# Nanobody design against a bacterial phosphoribosyltransferase domain-containing protein

Target sequence: MGLLDLLFPKKCLECGQTGKYICGNCLKKVPPGGWINKETYSCFKYGGVIRKAIIALKYKYSAEIAGELAEICVKNLISNHFISGYRALVPIPLHWYRQNFRGFNQAEIIGEKIAKKMGWRFIPELLIKTKSTKSQVELKGPDRRKNLSGVFSLNPGILVSKYPSIILFDDVYTTGSTLSEAAKVLRRAGVKNVWGLTIAR

Starting nanobody: QVQLQESGGGLVQAGGSLRLSCAASGSTSGIFQMGWYRQAPGKQRELVAVILNDVLWYADSVKGRFTISRDNAKNTVYLQMDSLRPEDTAVYYCNARKQDPDGTNYWGQGTQVTVSS

## The site

The site combines two helical patches of the target, Val74 to Ser79 and Lys116 to Met118, with adjoining loops and strands. The nanobody's CDR2 starts against the helices, with CDR1 and CDR3 beside target Gly119. Numbering is sequential along each chain, not by an antibody scheme.

All structures and binding changes here come from computation, not experiment. Each round mutates the parent sequence, meaning the best design so far, and is compared with it.

## CDR2 and the surrounding loops

Round 1 introduces Leu52Ile/Leu56Phe, which is predicted to bind worse. In the parent, Leu52 rests on target Ile78, Lys117 and Met118, while Leu56 only grazes target Lys75. The variant has no reliable pose. Branching nearer the backbone at 52 or a ring at 56 may disturb the fit.

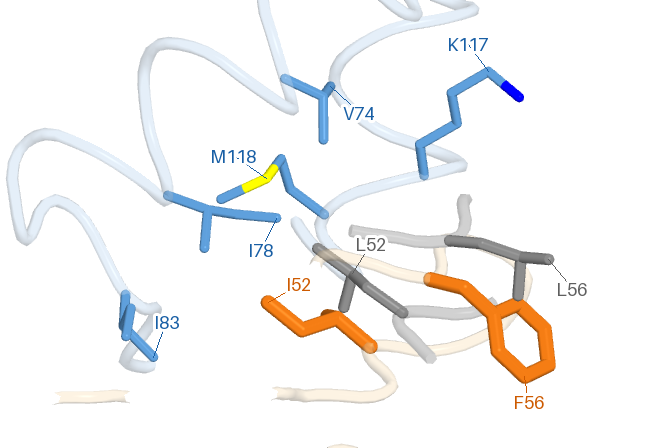
Leu52Ile/Leu56Phe near target Ile78, Lys117 and Met118, with old side chains gray, new ones orange and target residues blue. Throughout, dashed lines are the polar contacts of just the one model drawn; the text counts only contacts that most of the models share.

Phe32Leu/Val55Phe, in round 2, underperforms in silico. Phe32 in CDR1 lies against target Met118 and Gly119, and Val55 nestles among target Val74, Lys75 and Lys117. No dependable complex emerges, perhaps because a phenyl ring is too large for the space valine fills.

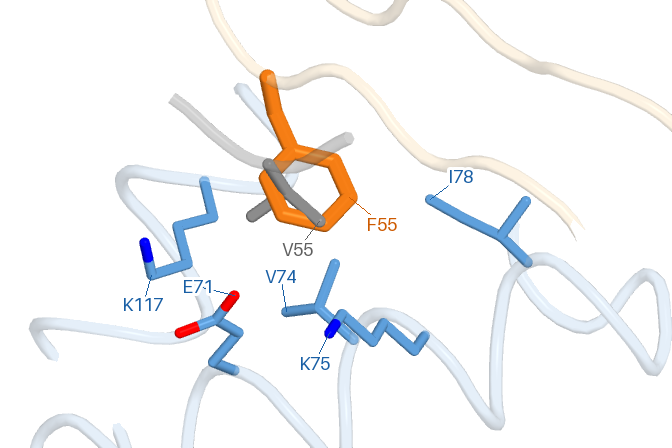
Val55Phe with target Val74, Lys75 and Lys117.

In round 3, Asn53Tyr/Leu56Trp is predicted to bind far worse. Asn53 hydrogen-bonds to the backbone of target Lys116 and Lys117, a job suited to a short amide. Tyrosine probably cannot reproduce that geometry, but tryptophan also adds bulk at 56, and the variant's uncertain placement leaves the cause open.

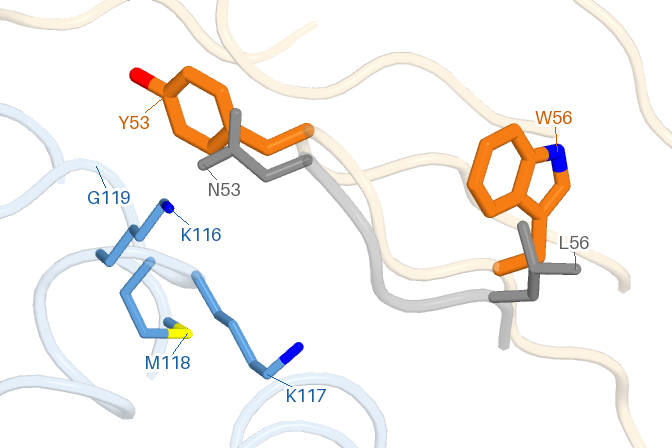
Asn53Tyr/Leu56Trp near target Lys116 and Lys117.

Round 4 brings Phe32Leu/Lys98Ala, which outperforms the parent in silico and replaces it. Leu32 touches target Met118 and Gly119 more lightly than phenylalanine does. Lys98 in CDR3 has no consistent contact, and Ala98 just brushes target Gly85. Nanobody Leu52 also stops packing on target Lys117, and nanobody Trp57 loses its hydrogen bond to target Ser79.

These contacts do not explain the gain, though removing a positive charge near a lysine-rich surface might help. Since Leu32 is tolerated here, Val55Phe becomes the likelier problem in round 2.

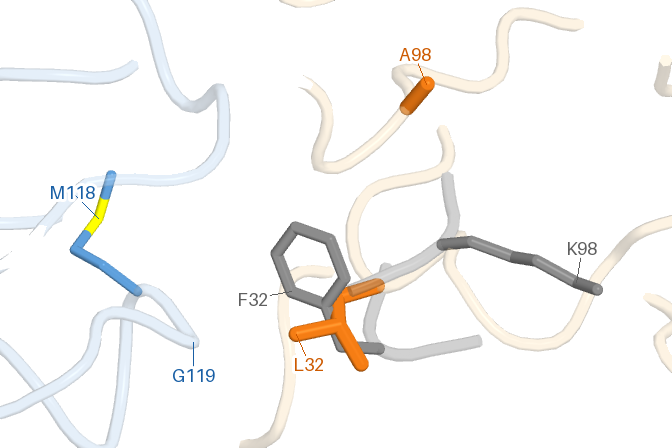
Phe32Leu/Lys98Ala with target Met118 and Gly119.

With Asn53Asp/Trp57Phe in round 5, the design is predicted to bind much worse and cannot be placed with confidence. Aspartate lacks the hydrogen-bond donor that Asn53 can offer the backbone of target Lys116 and Lys117. Phenylalanine has less surface than Trp57 to lay over target Lys75, Ile78 and Ser79. Either loss could matter.

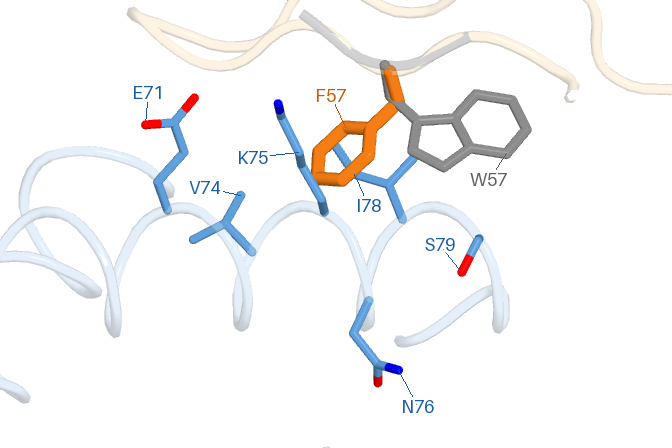
Trp57Phe, overlaid on the parent's pose, with target Lys75, Ile78 and Ser79.

Round 6, Asp54Leu/Asp102Ser, underperforms badly in silico. Asp54 forms a salt bridge with target Lys117, whereas Asp102 in CDR3 has no lasting partner. The variant yields no trustworthy pose, and leucine's inability to pair with lysine is the more obvious suspect.

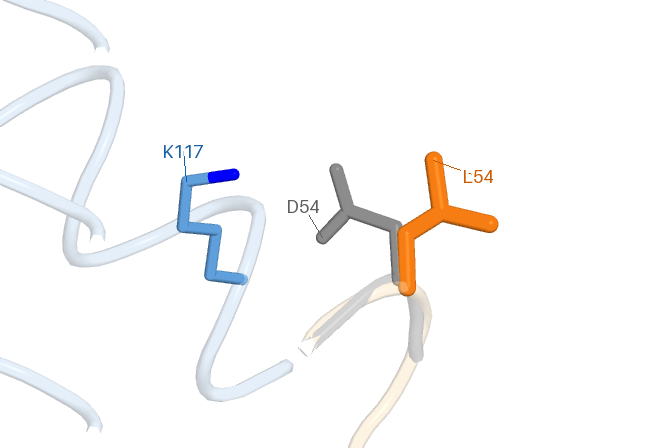
Asp54Leu, overlaid on the parent's pose, with target Lys117.

## CDR3 and the CDR2 contacts

Gln99Leu/Asp102Trp is predicted to bind far worse in round 7. In this parent, Gln99 only skims target Tyr86, Met118 and Gly119, and Asp102 makes no steady contact. Such light contacts say little about why the variant lacks a clear pose. Two hydrophobic replacements may alter the loop's shape.

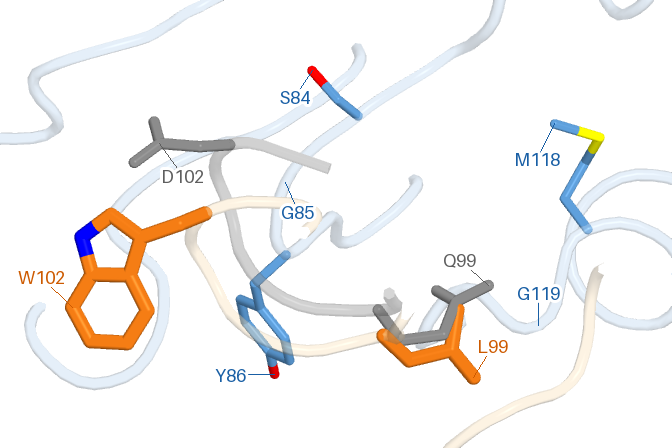
Gln99Leu/Asp102Trp near target Tyr86, Met118 and Gly119.

Round 8 makes the single mutation Asp54Asn, which underperforms by a wide margin in silico. Asparagine keeps roughly aspartate's size but drops the charge that pairs with target Lys117, and no convincing pose remains. With nothing else changed, this is good evidence that the modelled interface depends on the salt bridge.

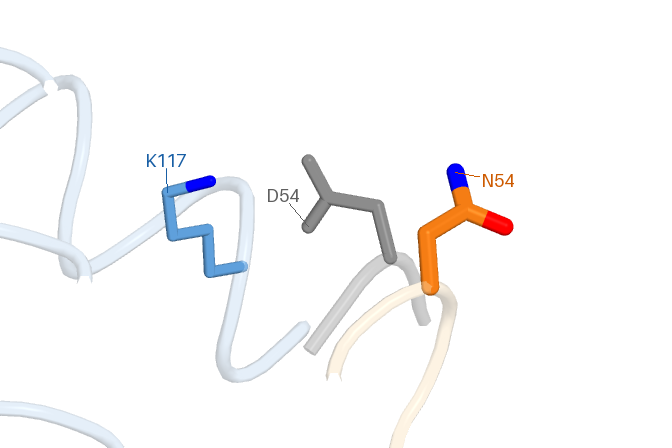
Asp54Asn with target Lys117.

In round 9, Val50Phe/Pro101Val is predicted to bind much worse. Val50 in CDR2 sits against target Ile78, and the backbone of Pro101 hydrogen-bonds to target Arg87. Phenylalanine may crowd the former contact, or valine may reshape the loop around the latter. The variant's pose is too uncertain to tell.

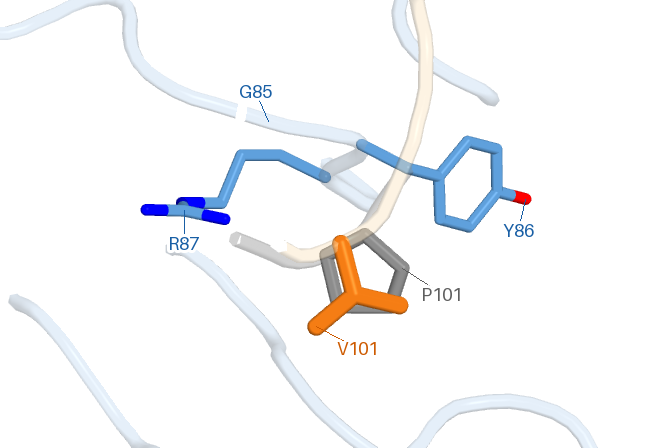
Pro101Val with target Gly85, Tyr86 and Arg87.

Pro101Tyr alone, in round 10, is predicted to bind better and is carried forward. The backbone hydrogen bond to target Arg87 survives, and the new ring packs against target Pro164 and Ser165. The gain plausibly comes from covering surface that proline cannot reach. Evidently the Arg87 bond does not require proline here.

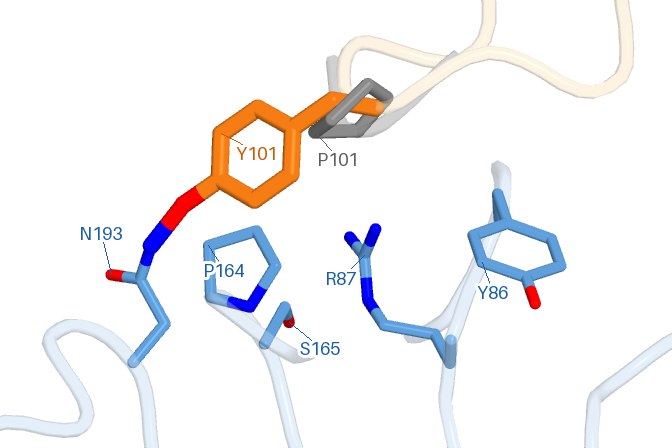
Pro101Tyr with target Arg87, Pro164, Ser165 and Asn193.

Round 11 adds Arg97Val/Asp102Pro, which outperforms in silico and becomes the parent sequence. Where Arg97 leans on target Ser84, Val97 meets target Ile83, a natural hydrophobic partner. Position 102, previously unengaged, takes over the backbone hydrogen bond to target Arg87 from Tyr101. Nanobody Gln33 also gains a hydrogen bond to the backbone of target Ser84.

Proline may steady the loop, and valine may leave room for Gln33, but neither mutation is tested alone.

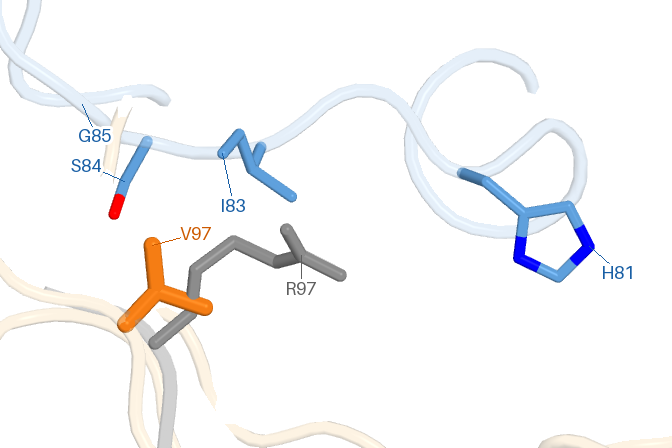
Arg97Val with target Ile83, Ser84 and Gly85.

Asp54Asn/Gly103Asn, in round 12, is predicted to bind far worse, with no credible pose. It removes the salt bridge to target Lys117 and adds a side chain where Gly103 skirts target Ile83 and Gly85. Asp54Asn is damaging by itself in round 8, so little can be concluded about position 103.

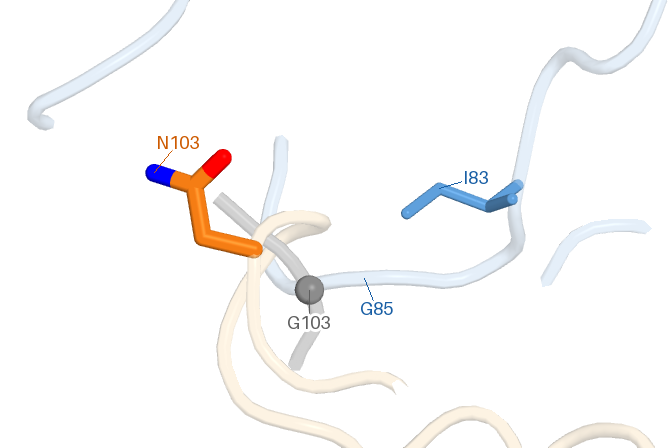
Gly103Asn, overlaid on the parent's pose, with target Ile83 and Gly85.

In round 13, Asp100Thr/Tyr101Ser underperforms heavily in silico and has no well-defined placement. The parent's Tyr101 covers target Pro164, Ser165 and Asn193, which serine is probably too small to do. Asp100 bonds to target Tyr86 backbone to backbone. Threonine could keep that bond in principle, though its branching may shift the loop.

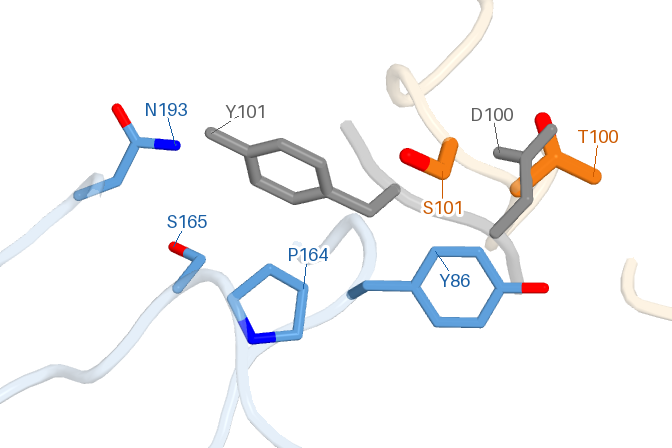
Asp100Thr/Tyr101Ser with target Tyr86, Pro164, Ser165 and Asn193.

## The aromatic positions

Round 14 tries Trp57Tyr/Asn105Gln, which is predicted to bind better and is kept. Tyr57 lies on the same target residues as tryptophan: Lys75, Ile78 and Ser79. Gln105 in CDR3 just reaches target Ile83, where asparagine has no stable contact. Nanobody Gln33 adds a hydrogen bond to the side chain of target Ser84, which may contribute, although the two mutations cannot be credited separately.

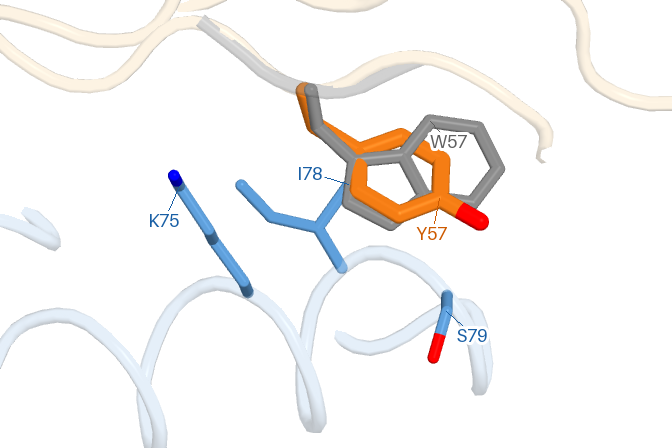
Trp57Tyr with target Lys75, Ile78 and Ser79.

For Leu32Phe/Tyr101Arg in round 15, the prediction is much worse binding, without a settled pose. Leu32 rests on target Gly119, and phenylalanine at this position is compatible with the starting complex. Suspicion therefore falls more on Arg101, which replaces the ring over target Pro164, Ser165 and Asn193 with a flexible, positively charged chain near target Arg87.

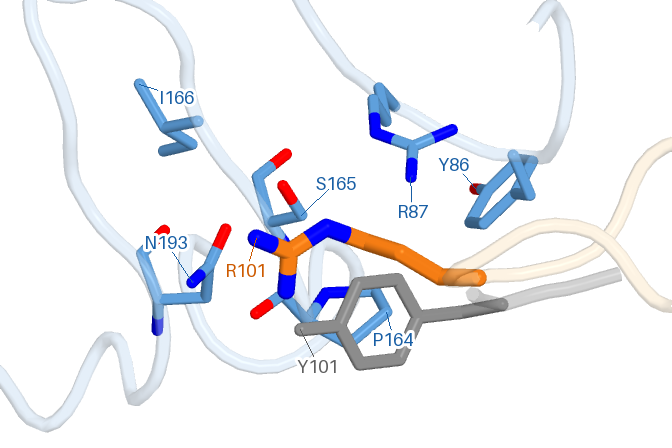
Tyr101Arg, overlaid on the parent's pose, with target Arg87, Pro164, Ser165 and Asn193.

Leu56Arg/Tyr57Trp, in round 16, performs about the same in silico, and the parent sequence stays. Arg56 grazes target Lys75 as leucine does, and Trp57 covers target Lys75, Ile78 and Ser79 as tyrosine does. Position 57 appears to accept either ring, which cautions against attributing round 14's gain to tyrosine alone.

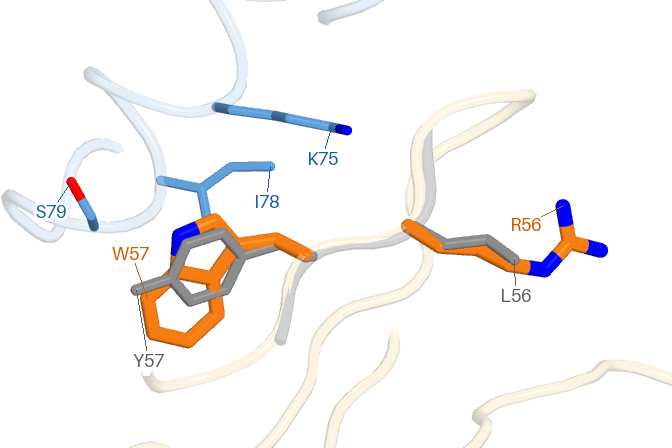
Leu56Arg/Tyr57Trp with target Lys75, Ile78 and Ser79.

## The complete interface

The best design comes from round 14 and carries Phe32Leu/Trp57Tyr/Arg97Val/Lys98Ala/Pro101Tyr/Asp102Pro/Asn105Gln. It is predicted to bind far better than the starting nanobody, with a confidently modelled interface.

Final nanobody: QVQLQESGGGLVQAGGSLRLSCAASGSTSGILQMGWYRQAPGKQRELVAVILNDVLYYADSVKGRFTISRDNAKNTVYLQMDSLRPEDTAVYYCNAVAQDYPGTQYWGQGTQVTVSS

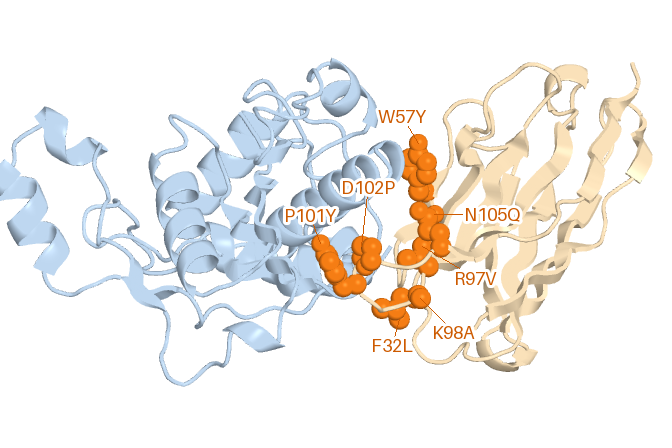
The final complex, with the target pale blue, the nanobody pale orange and side chains that differ from the start as orange spheres.

## What the target wants

At the helices, the predictions favor a CDR2 close to the original. The clearest requirement is a negative charge at nanobody position 54, facing target Lys117, with Asn53 alongside to bond to the target backbone. Nanobody Leu47, Val50 and Leu52 supply aliphatic packing around target Ile78, Val55 fits against target Val74, and tyrosine or tryptophan at 57 covers the neighbouring helix surface.

At the loops and strands, the predictions favor tyrosine at nanobody position 101, over target Pro164, Ser165 and Asn193, and Val97 against target Ile83. Nanobody Gln33 and Gln99 provide amides that bond to target Ser84, with Gln99 also reaching the backbone of target Gly85 and Gly119. Nanobody Asp100 and Pro102 use their backbones to hold target Tyr86 and Arg87.

Above all, avoid neutralizing nanobody Asp54. New aromatics at 50, 53, 55 or 56, and valine, serine or arginine at 101, also accompany worse predicted binding, although each is tested only alongside another mutation.